The surface covered by the binder was a largely helical face of a plasmid stabilization system protein from Cytophagales, running from acidic residues through a hydrophobic middle to a basic end. The binder was an antibody Fv. All structures and binding outcomes described here were computed, and none was measured.

Target sequence: MSYNFRYSEEAEIDIFDSYLFYERKKLGLGEDFLVELEYAKRAILISPFTYRVVFKNKVRVFIIQRFPYSLYYIINGSNVDVISVFNTNQNPTKWKERLG

Starting design: VH: QVQLVESGGGVVRPGRSLRLSCAASGFTISSSFMNWVRQAPGKGLEWVAYIWGDRGFKYYRDSVKGRFTISRDDSKNTLYLQMNSLRTEDTAVYYCARSLPTIAEALSSDEDIGVWGLGTTVTVSS VL: DIVMTQSPLSLSVTPGEPASISCRSSQSLSLFESFTLLDWYLQKPGHSPQLLIYLASKRDSGVPDRFSGSGSGTEYTLKISRVEAEDVGVYYCMQLLYLPPTFGQGTKLEIK

A model of the two together, with the target as the first chain:
């Protein structure tokens, strides 16, 4: 089965701000962060149901190895919808509020 | 009201040093993305350096790296640019400017996003 | 370094008429279609630059709605729907996504 991988607007902001945080800290580190996100995308698309459900019986988490970030997503039919790319040192309430 | 005021410009010979100051009011520079931008007479804008983050991460344009040092004093809410080994091509008006720290904050804030000082003139002439 | 190329470098506009300034980057400034770190500044004669547009399309506080920004990827446009005398000055685009941050060469706007 083929899945469409999509970022919500809020997840795009998360990624953009995280890229800027790392790149401004050290040249090239933001690019390394984007590489880890691409790896996460590929892993999820190979097996979308493999990763652990953590919220409301539908939100799954992919834990990024090199950075203290997790990618939170749901599966809607043939779509993998990323709702958050979240720094695990922050209050999780911020991404949980993105669910209606 | 947010405000930035530069000082410390002047006329100096090549090889000499100047220190620019930028006093901030209405916001905290330690939580802001702070820049120096310069403009040579009759020319466009040129970014010089930034300082950002609680640890004060810094970045410089190549032409000033090793000669200029950006810093801040959080207790005085003041940004600095120490300019050593000045060259005639460093002649410019120097502006202090605040940029957005994050997109999330820019989209959620009612405050002015961009804040620039009035500039201070540096002339390097023999 | 990312090169920002503005066009035209100078324009002369009759008051009340529209104006359009383009800015092209040597590399895409979009990580996603939704947001780009592209700013537009106006420097009025004898003044410091002031921010008009951020994130390619968002007006800064107090900027009149006759100013609008658009674009993505490598191509960006600033439009003024009706030019007024106070709009005279030099317009700059700036990218802050890649290091070092870079400005366009500027576009001088004058009134006919």
């Amino acid at each position: 089965m083929s899945y469409n991988f999509r970022y919500s607007e809020e997840a795009e902001i998360d990624i953009f701000d995280s890229y800027l945080f790392y790149e401004r800290k050290k040249l090239g580190l933001g690019e390394d962060f984007l590489v880890e996100l691409e790896y996460a995308k590929r892993a999820i698309l190979i097996s979308p149901f493999t990763y652990r459900v953590v919220f409301k019986n539908k939100v799954r988490v992919f834990i990024i190895q090199r950075f203290p970030y997790s990618l939170y997503y749901i599966i809607n039919g043939s779509n993998v919808d990323v709702i958050s790319v979240f720094n695990t040192n922050q209050n999780p309430t911020k991404w949980k509020e993105r669910l209606g | 009201q947010v405000q930035l005021v530069e000082s410390g410009g002047g006329v100096v010979r090549p090889g000499r040093s100047l220190r620019l100051s930028c006093a901030a009011s209405g916001f905290t520079i330690s939580s802001s993305f702070m820049n120096w931008v310069r403009q040579a007479p009759g020319k466009g804008l040129e970014w010089v350096a930034y300082i950002w983050g609680d640890r004060g991460f810094k970045y410089y344009r190549d032409s000033v790296k090793g000669r200029f040092t950006i810093s801040r004093d959080d207790s005085k809410n003041t940004l600095y640019l120490q300019m050593n080994s000045l060259r005639t091509e460093d002649t410019a008006v120097y502006y202090c400017a605040r940029s957005l720290p994050t997109i999330a904050e820019a989209l959620s804030s009612d405050e002015d996003i961009g804040v620039w000082g009035l500039g201070t003139t540096v002339t390097v002439s023999s | 370094d990312i090169v920002m190329t503005q066009s035209p470098l100078s324009l002369s506009v009759t008051p009340g008429e529209p104006a359009s300034i383009s800015c092209r980057s040597s590399q895409s400034l979009s990580l996603f279609e939704s947001f780009t770190l592209l700013d537009w500044y106006l420097q009025k004669p004898g003044h410091s630059p002031q921010l008009l547009i951020y994130l390619a399309s968002k007006r800064d506080s107090g900027v009149p709605d006759r100013f609008s920004g658009s674009g993505s990827g490598t191509e960006y446009t600033l439009k003024i729907s009706r030019v007024e005398a106070e709009d005279v000055g030099v317009y700059y685009c700036m990218q802050l996504l890649y290091l070092p941050p870079t400005f366009g060469q500027g576009t001088k706007l004058e009134i006919k």

Numbering is sequential along each chain rather than by antibody convention. Binder residues are marked heavy or light, and unmarked residues belong to the target. Each trial was built on and compared with the best design so far, called the reference.

The first trial paired heavy Y50Q with light F35I and was expected to weaken binding. In CDR-H2, heavy Y50 had rested against R24 and hydrogen-bonded to its backbone, whereas glutamine offered only hydrogen bonding. In CDR-L1, isoleucine kept the contacts of light F35 with I13 and F16 but lost E9. Nearby, heavy W52 lost K25 and light L99 gained R24. Removing either aromatic ring could have accounted for the decline.

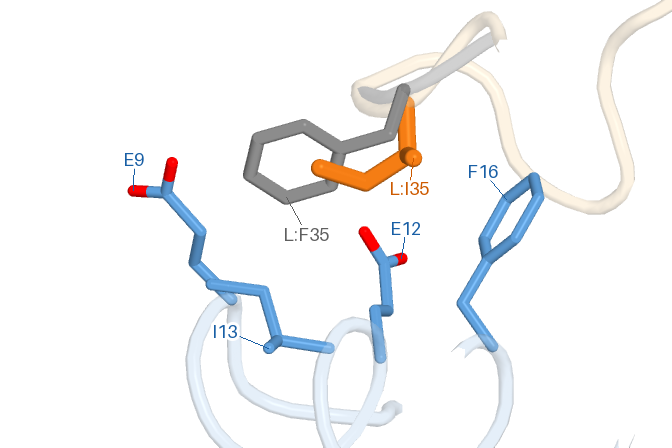
Light F35I beside E9, E12, I13 and F16, with the old side chain in gray, the new one in orange and target residues in blue. Throughout, dashed lines are the polar contacts of just the one model drawn; the text counts only contacts that most of the models share.

Once light L97M was introduced, the predicted interaction remained about as strong. The CDR-L3 leucine had touched F16 and Y19, while methionine retained only Y19, suggesting that this position could tolerate another hydrophobic shape. The starting design remained the reference.

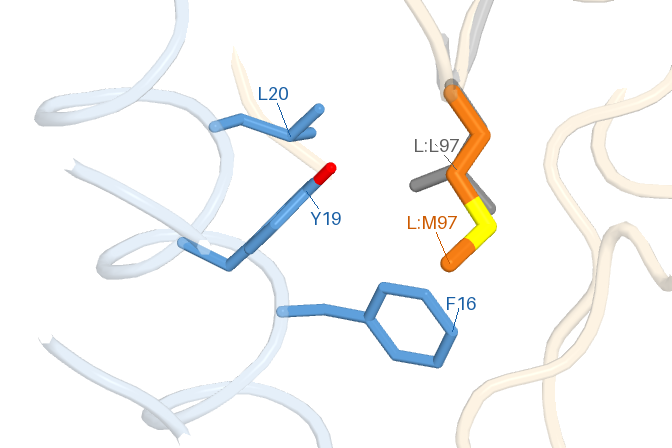
Light L97M with F16, Y19 and L20.

For heavy Y50D with light L37M, the prediction was weaker binding than the reference. Aspartate replaced the tyrosine's packing and backbone hydrogen bond at R24 with a salt bridge, and the CDR-L1 methionine reached F16 as well as L20. Heavy F57 gained F21 and R24, while heavy W52 lost K25. Both trials that removed heavy Y50 thus fared worse, hinting that its ring mattered, although neither isolated it.

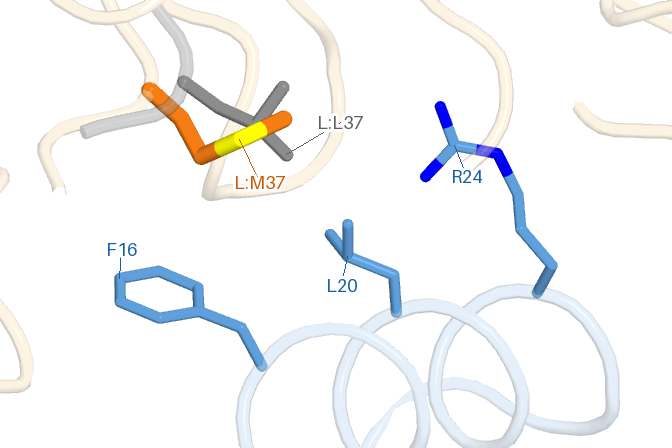
Light L37M with F16, L20 and R24.

The modelled affinity of the heavy F33L variant seemed much the same as that of the reference. Leucine lay against R24 as the CDR-H1 phenylalanine had, so an aromatic ring appeared unnecessary here. The mutation was not retained.

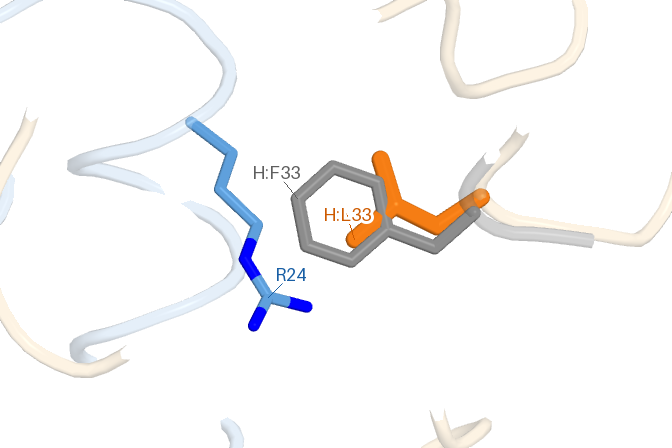
Heavy F33L with R24.

Predicted binding deteriorated after heavy Y59V. This CDR-H2 tyrosine had only grazed L27, and valine made no lasting contact with the target. So marginal a contact did not readily explain the loss.

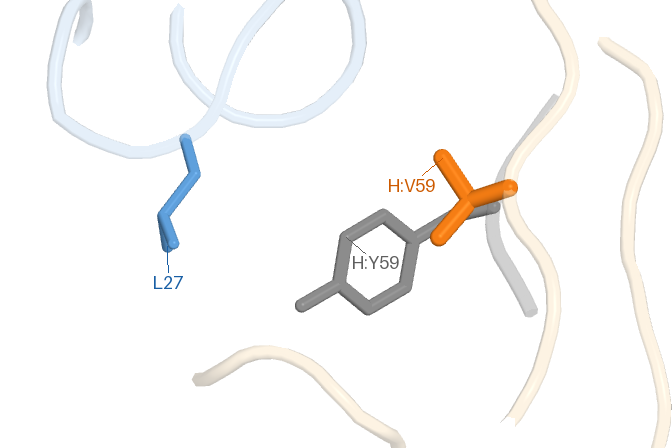
Heavy Y59V with L27.

Light L29K was expected to leave binding essentially as it was. The CDR-L1 leucine had scarcely reached F16, whereas lysine lay against E31 and formed a salt bridge with it, and light L31 gained L34. The cost of drawing the charges out of water may have offset their attraction. The reference was unchanged.

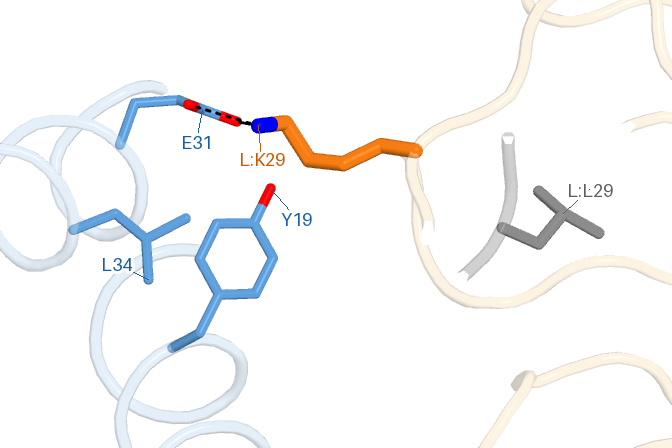
Light L29K with Y19, E31 and L34.

With heavy A104R in place, the modelled interaction strengthened. The CDR-H3 alanine had hydrogen-bonded to D17 through its backbone. Arginine kept that bond, formed salt bridges with E10 and D14, hydrogen-bonded to the E10 backbone and lay along I13. Its fit to this acidic patch apparently outweighed the nearby like charge of R98, and the variant became the reference.

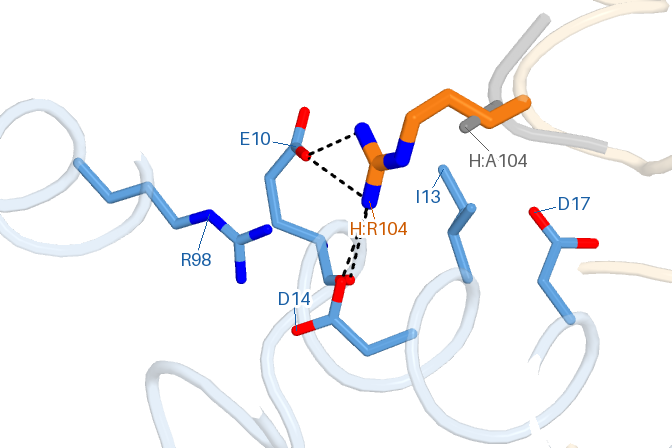
Heavy A104R with E10, I13, D14, D17 and R98.

For light E33T with light S34R, the prediction was improved binding over the new reference. In CDR-L1, light E33 had made no persistent contact, whereas threonine met E12 and F16. Light S34 had hydrogen-bonded to E12; arginine lay against E9 and E12, formed salt bridges with both and hydrogen-bonded to the Y7 backbone, while its own backbone bonded to E12. Light F32 lost E12 and F16, and heavy R104 lost its bond to the E10 backbone. Removing a negative charge and adding a positive one plausibly suited this acidic surface, though their contributions could not be separated. Both mutations were carried forward with heavy A104R.

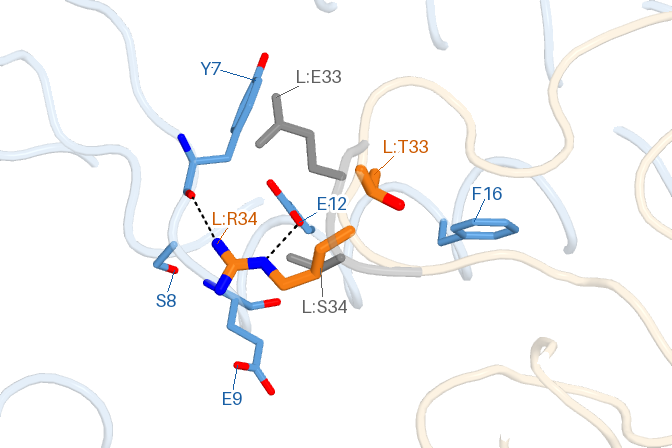
Light E33T and light S34R with Y7, S8, E9, E12 and F16.

The heavy P101R variant appeared to have lower predicted affinity than this reference. Both proline and arginine hydrogen-bonded to R24 through the CDR-H3 backbone, so the contacts did not explain the result. Loss of proline's rigidity, or an added positive charge near R24, may have contributed.

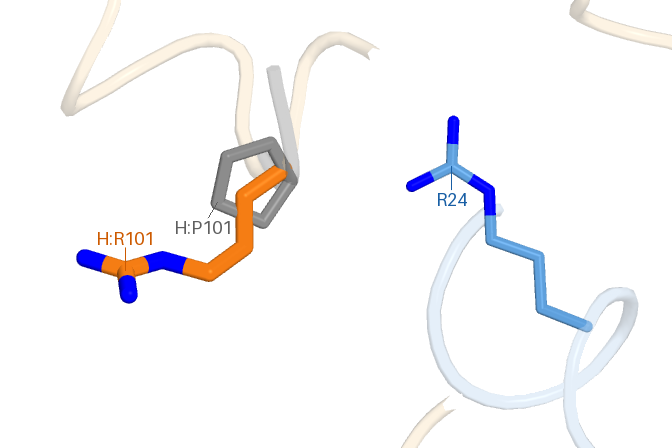
Heavy P101R with R24.

Computed binding declined after heavy W52V. The CDR-H2 tryptophan had spanned F21 and R24, while valine only brushed R24. Although heavy R104 regained its bond to the E10 backbone, the small side chain probably could not replace the broad surface of the indole ring.

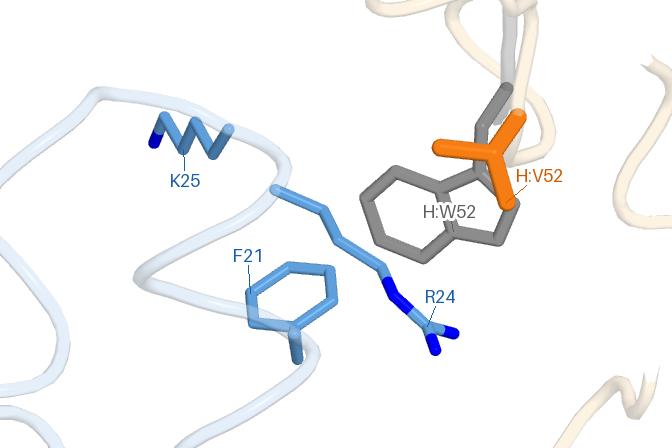
Heavy W52V with F21, R24 and K25.

Heavy W52V combined with heavy F57Y was expected to weaken binding. Valine touched R24 but not F21, and tyrosine simply preserved the CDR-H2 phenylalanine's contact with K25. Light L37 also lost F16, which it touched in the reference. The added hydroxyl evidently did not make up for the missing tryptophan.

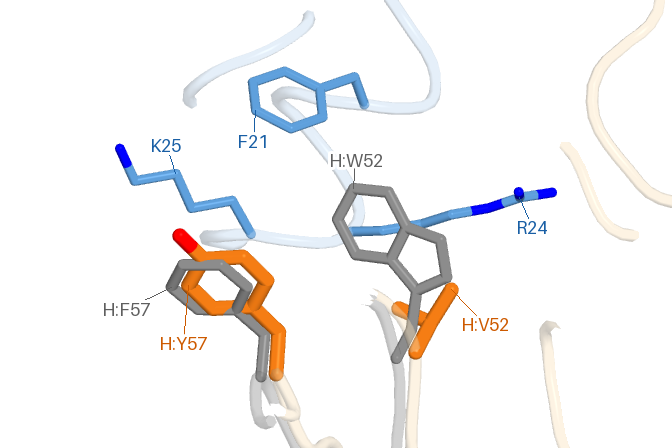
Heavy W52V and heavy F57Y with F21, R24 and K25.

Once heavy W52V and heavy P101R were introduced together, the predicted interaction weakened. Valine again met R24 without F21, and arginine kept the backbone hydrogen bond to R24. Heavy F57 picked up F21, but this did not rescue two mutations that had each been unfavorable alone.

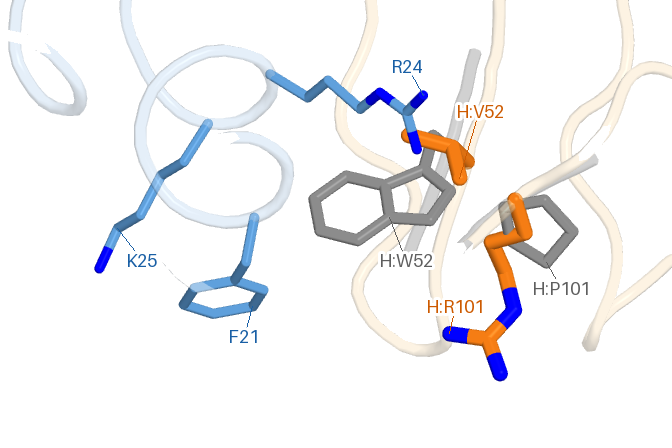
Heavy W52V and heavy P101R with F21, R24 and K25.

For heavy L100R with light T33R, the prediction was far weaker binding than the reference. At heavy position 100 in CDR-H3, leucine and arginine alike only skimmed R24. At light position 33, arginine gave up threonine's close fit to E12 and F16 for a glancing contact with E12, and light L99 lost E23. Lost packing or positive charge near R24 could have been responsible, but neither mutation was tested alone.

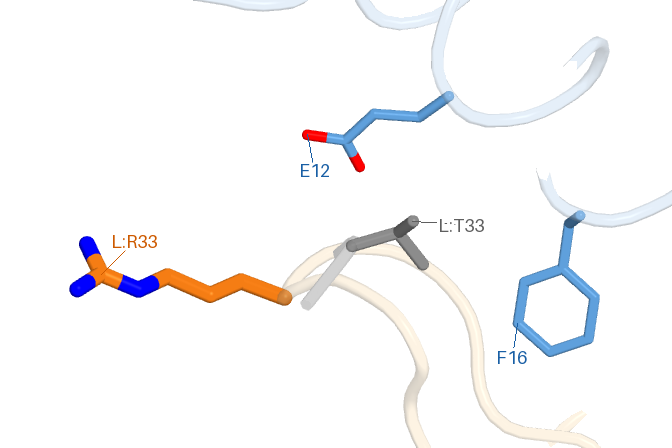
Light T33R with E12 and F16.

The computed affinity of the light L37A variant seemed about equal to that of the reference. Leucine had touched F16 and L20, and alanine kept only F16, implying that the L20 contact contributed little. The mutation was not adopted.

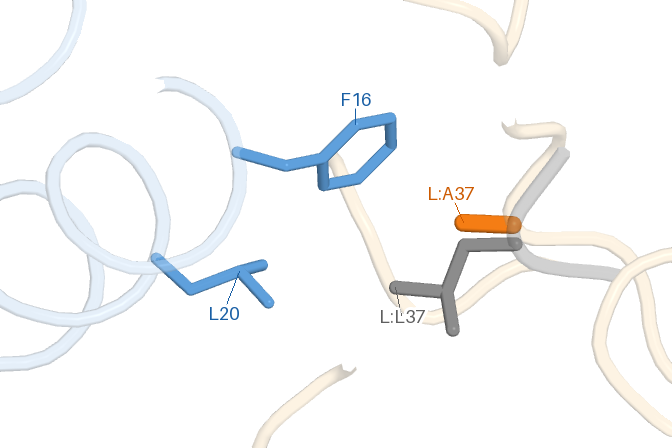
Light L37A with F16 and L20.

After heavy F33D and light L31I, predicted binding deteriorated sharply. Aspartate exchanged packing against R24 for a salt bridge, while the CDR-L1 isoleucine kept F16 and Y19 and added L34. Heavy R104 regained its bond to the E10 backbone, but heavy P101 lost its hydrogen bond to R24 and light T33 lost E12 and F16. Since leucine had been tolerated at heavy position 33, the loss of nonpolar surface there was a plausible cause, although the isoleucine might also have disturbed its own loop.

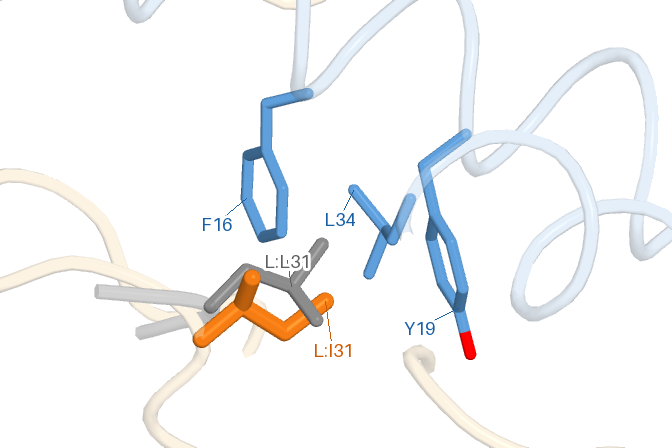
Light L31I with F16, Y19 and L34.

Heavy W52V together with light L29F was expected to weaken binding. Valine lost F21 and hardly reached R24, and phenylalanine made no stable contact where leucine had grazed F16. The result resembled that of heavy W52V alone, which was probably enough to account for it.

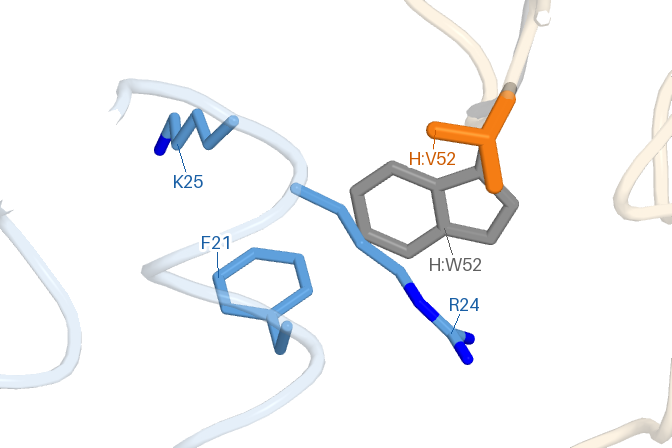
Heavy W52V with F21, R24 and K25.

The best design overall was that of the eighth trial, carrying heavy A104R, light E33T and light S34R. It was predicted to bind better than the starting design, and its interface was modelled with confidence.

Final design: VH: QVQLVESGGGVVRPGRSLRLSCAASGFTISSSFMNWVRQAPGKGLEWVAYIWGDRGFKYYRDSVKGRFTISRDDSKNTLYLQMNSLRTEDTAVYYCARSLPTIREALSSDEDIGVWGLGTTVTVSS VL: DIVMTQSPLSLSVTPGEPASISCRSSQSLSLFTRFTLLDWYLQKPGHSPQLLIYLASKRDSGVPDRFSGSGSGTEYTLKISRVEAEDVGVYYCMQLLYLPPTFGQGTKLEIK

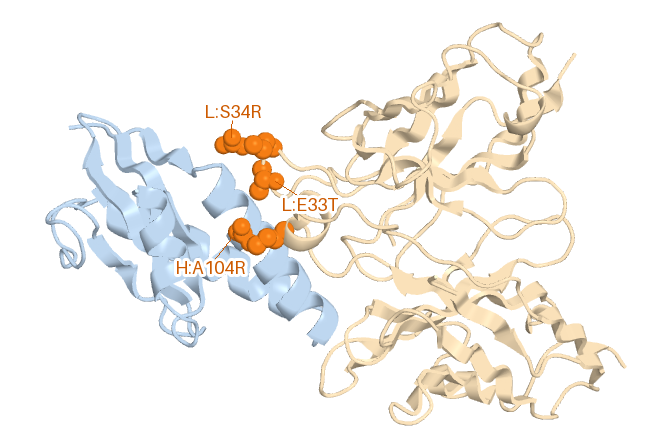
The whole final complex, with the target in pale blue, the binder in pale orange and the side chains that differ from the start as orange spheres.

Taken together, the predictions favored a different chemistry for each part of the surface. At the acidic end, they favored arginine at heavy 104, facing E10 and D14, and the pairing of threonine at light 33 with arginine at light 34, around E9 and E12. In the middle, hydrophobic residues including heavy I103, light L31 and light F35 covered I13, F16 and Y19, although their individual contributions were not isolated, and light 37 and light 97 tolerated other nonpolar side chains. Around F21 and R24, the predictions favored tryptophan at heavy 52, proline at heavy 101, tyrosine at nearby heavy 59 and, less certainly, tyrosine at heavy 50 and phenylalanine or leucine at heavy 33.

The changes to avoid were shrinking heavy W52, trading packing against R24 for an aspartate salt bridge, and placing arginine beside R24, although several of these were tested only in combination. A new salt bridge was not sufficient in itself: predicted binding improved only where arginine reached into the acidic cluster while the packing around R24 was preserved.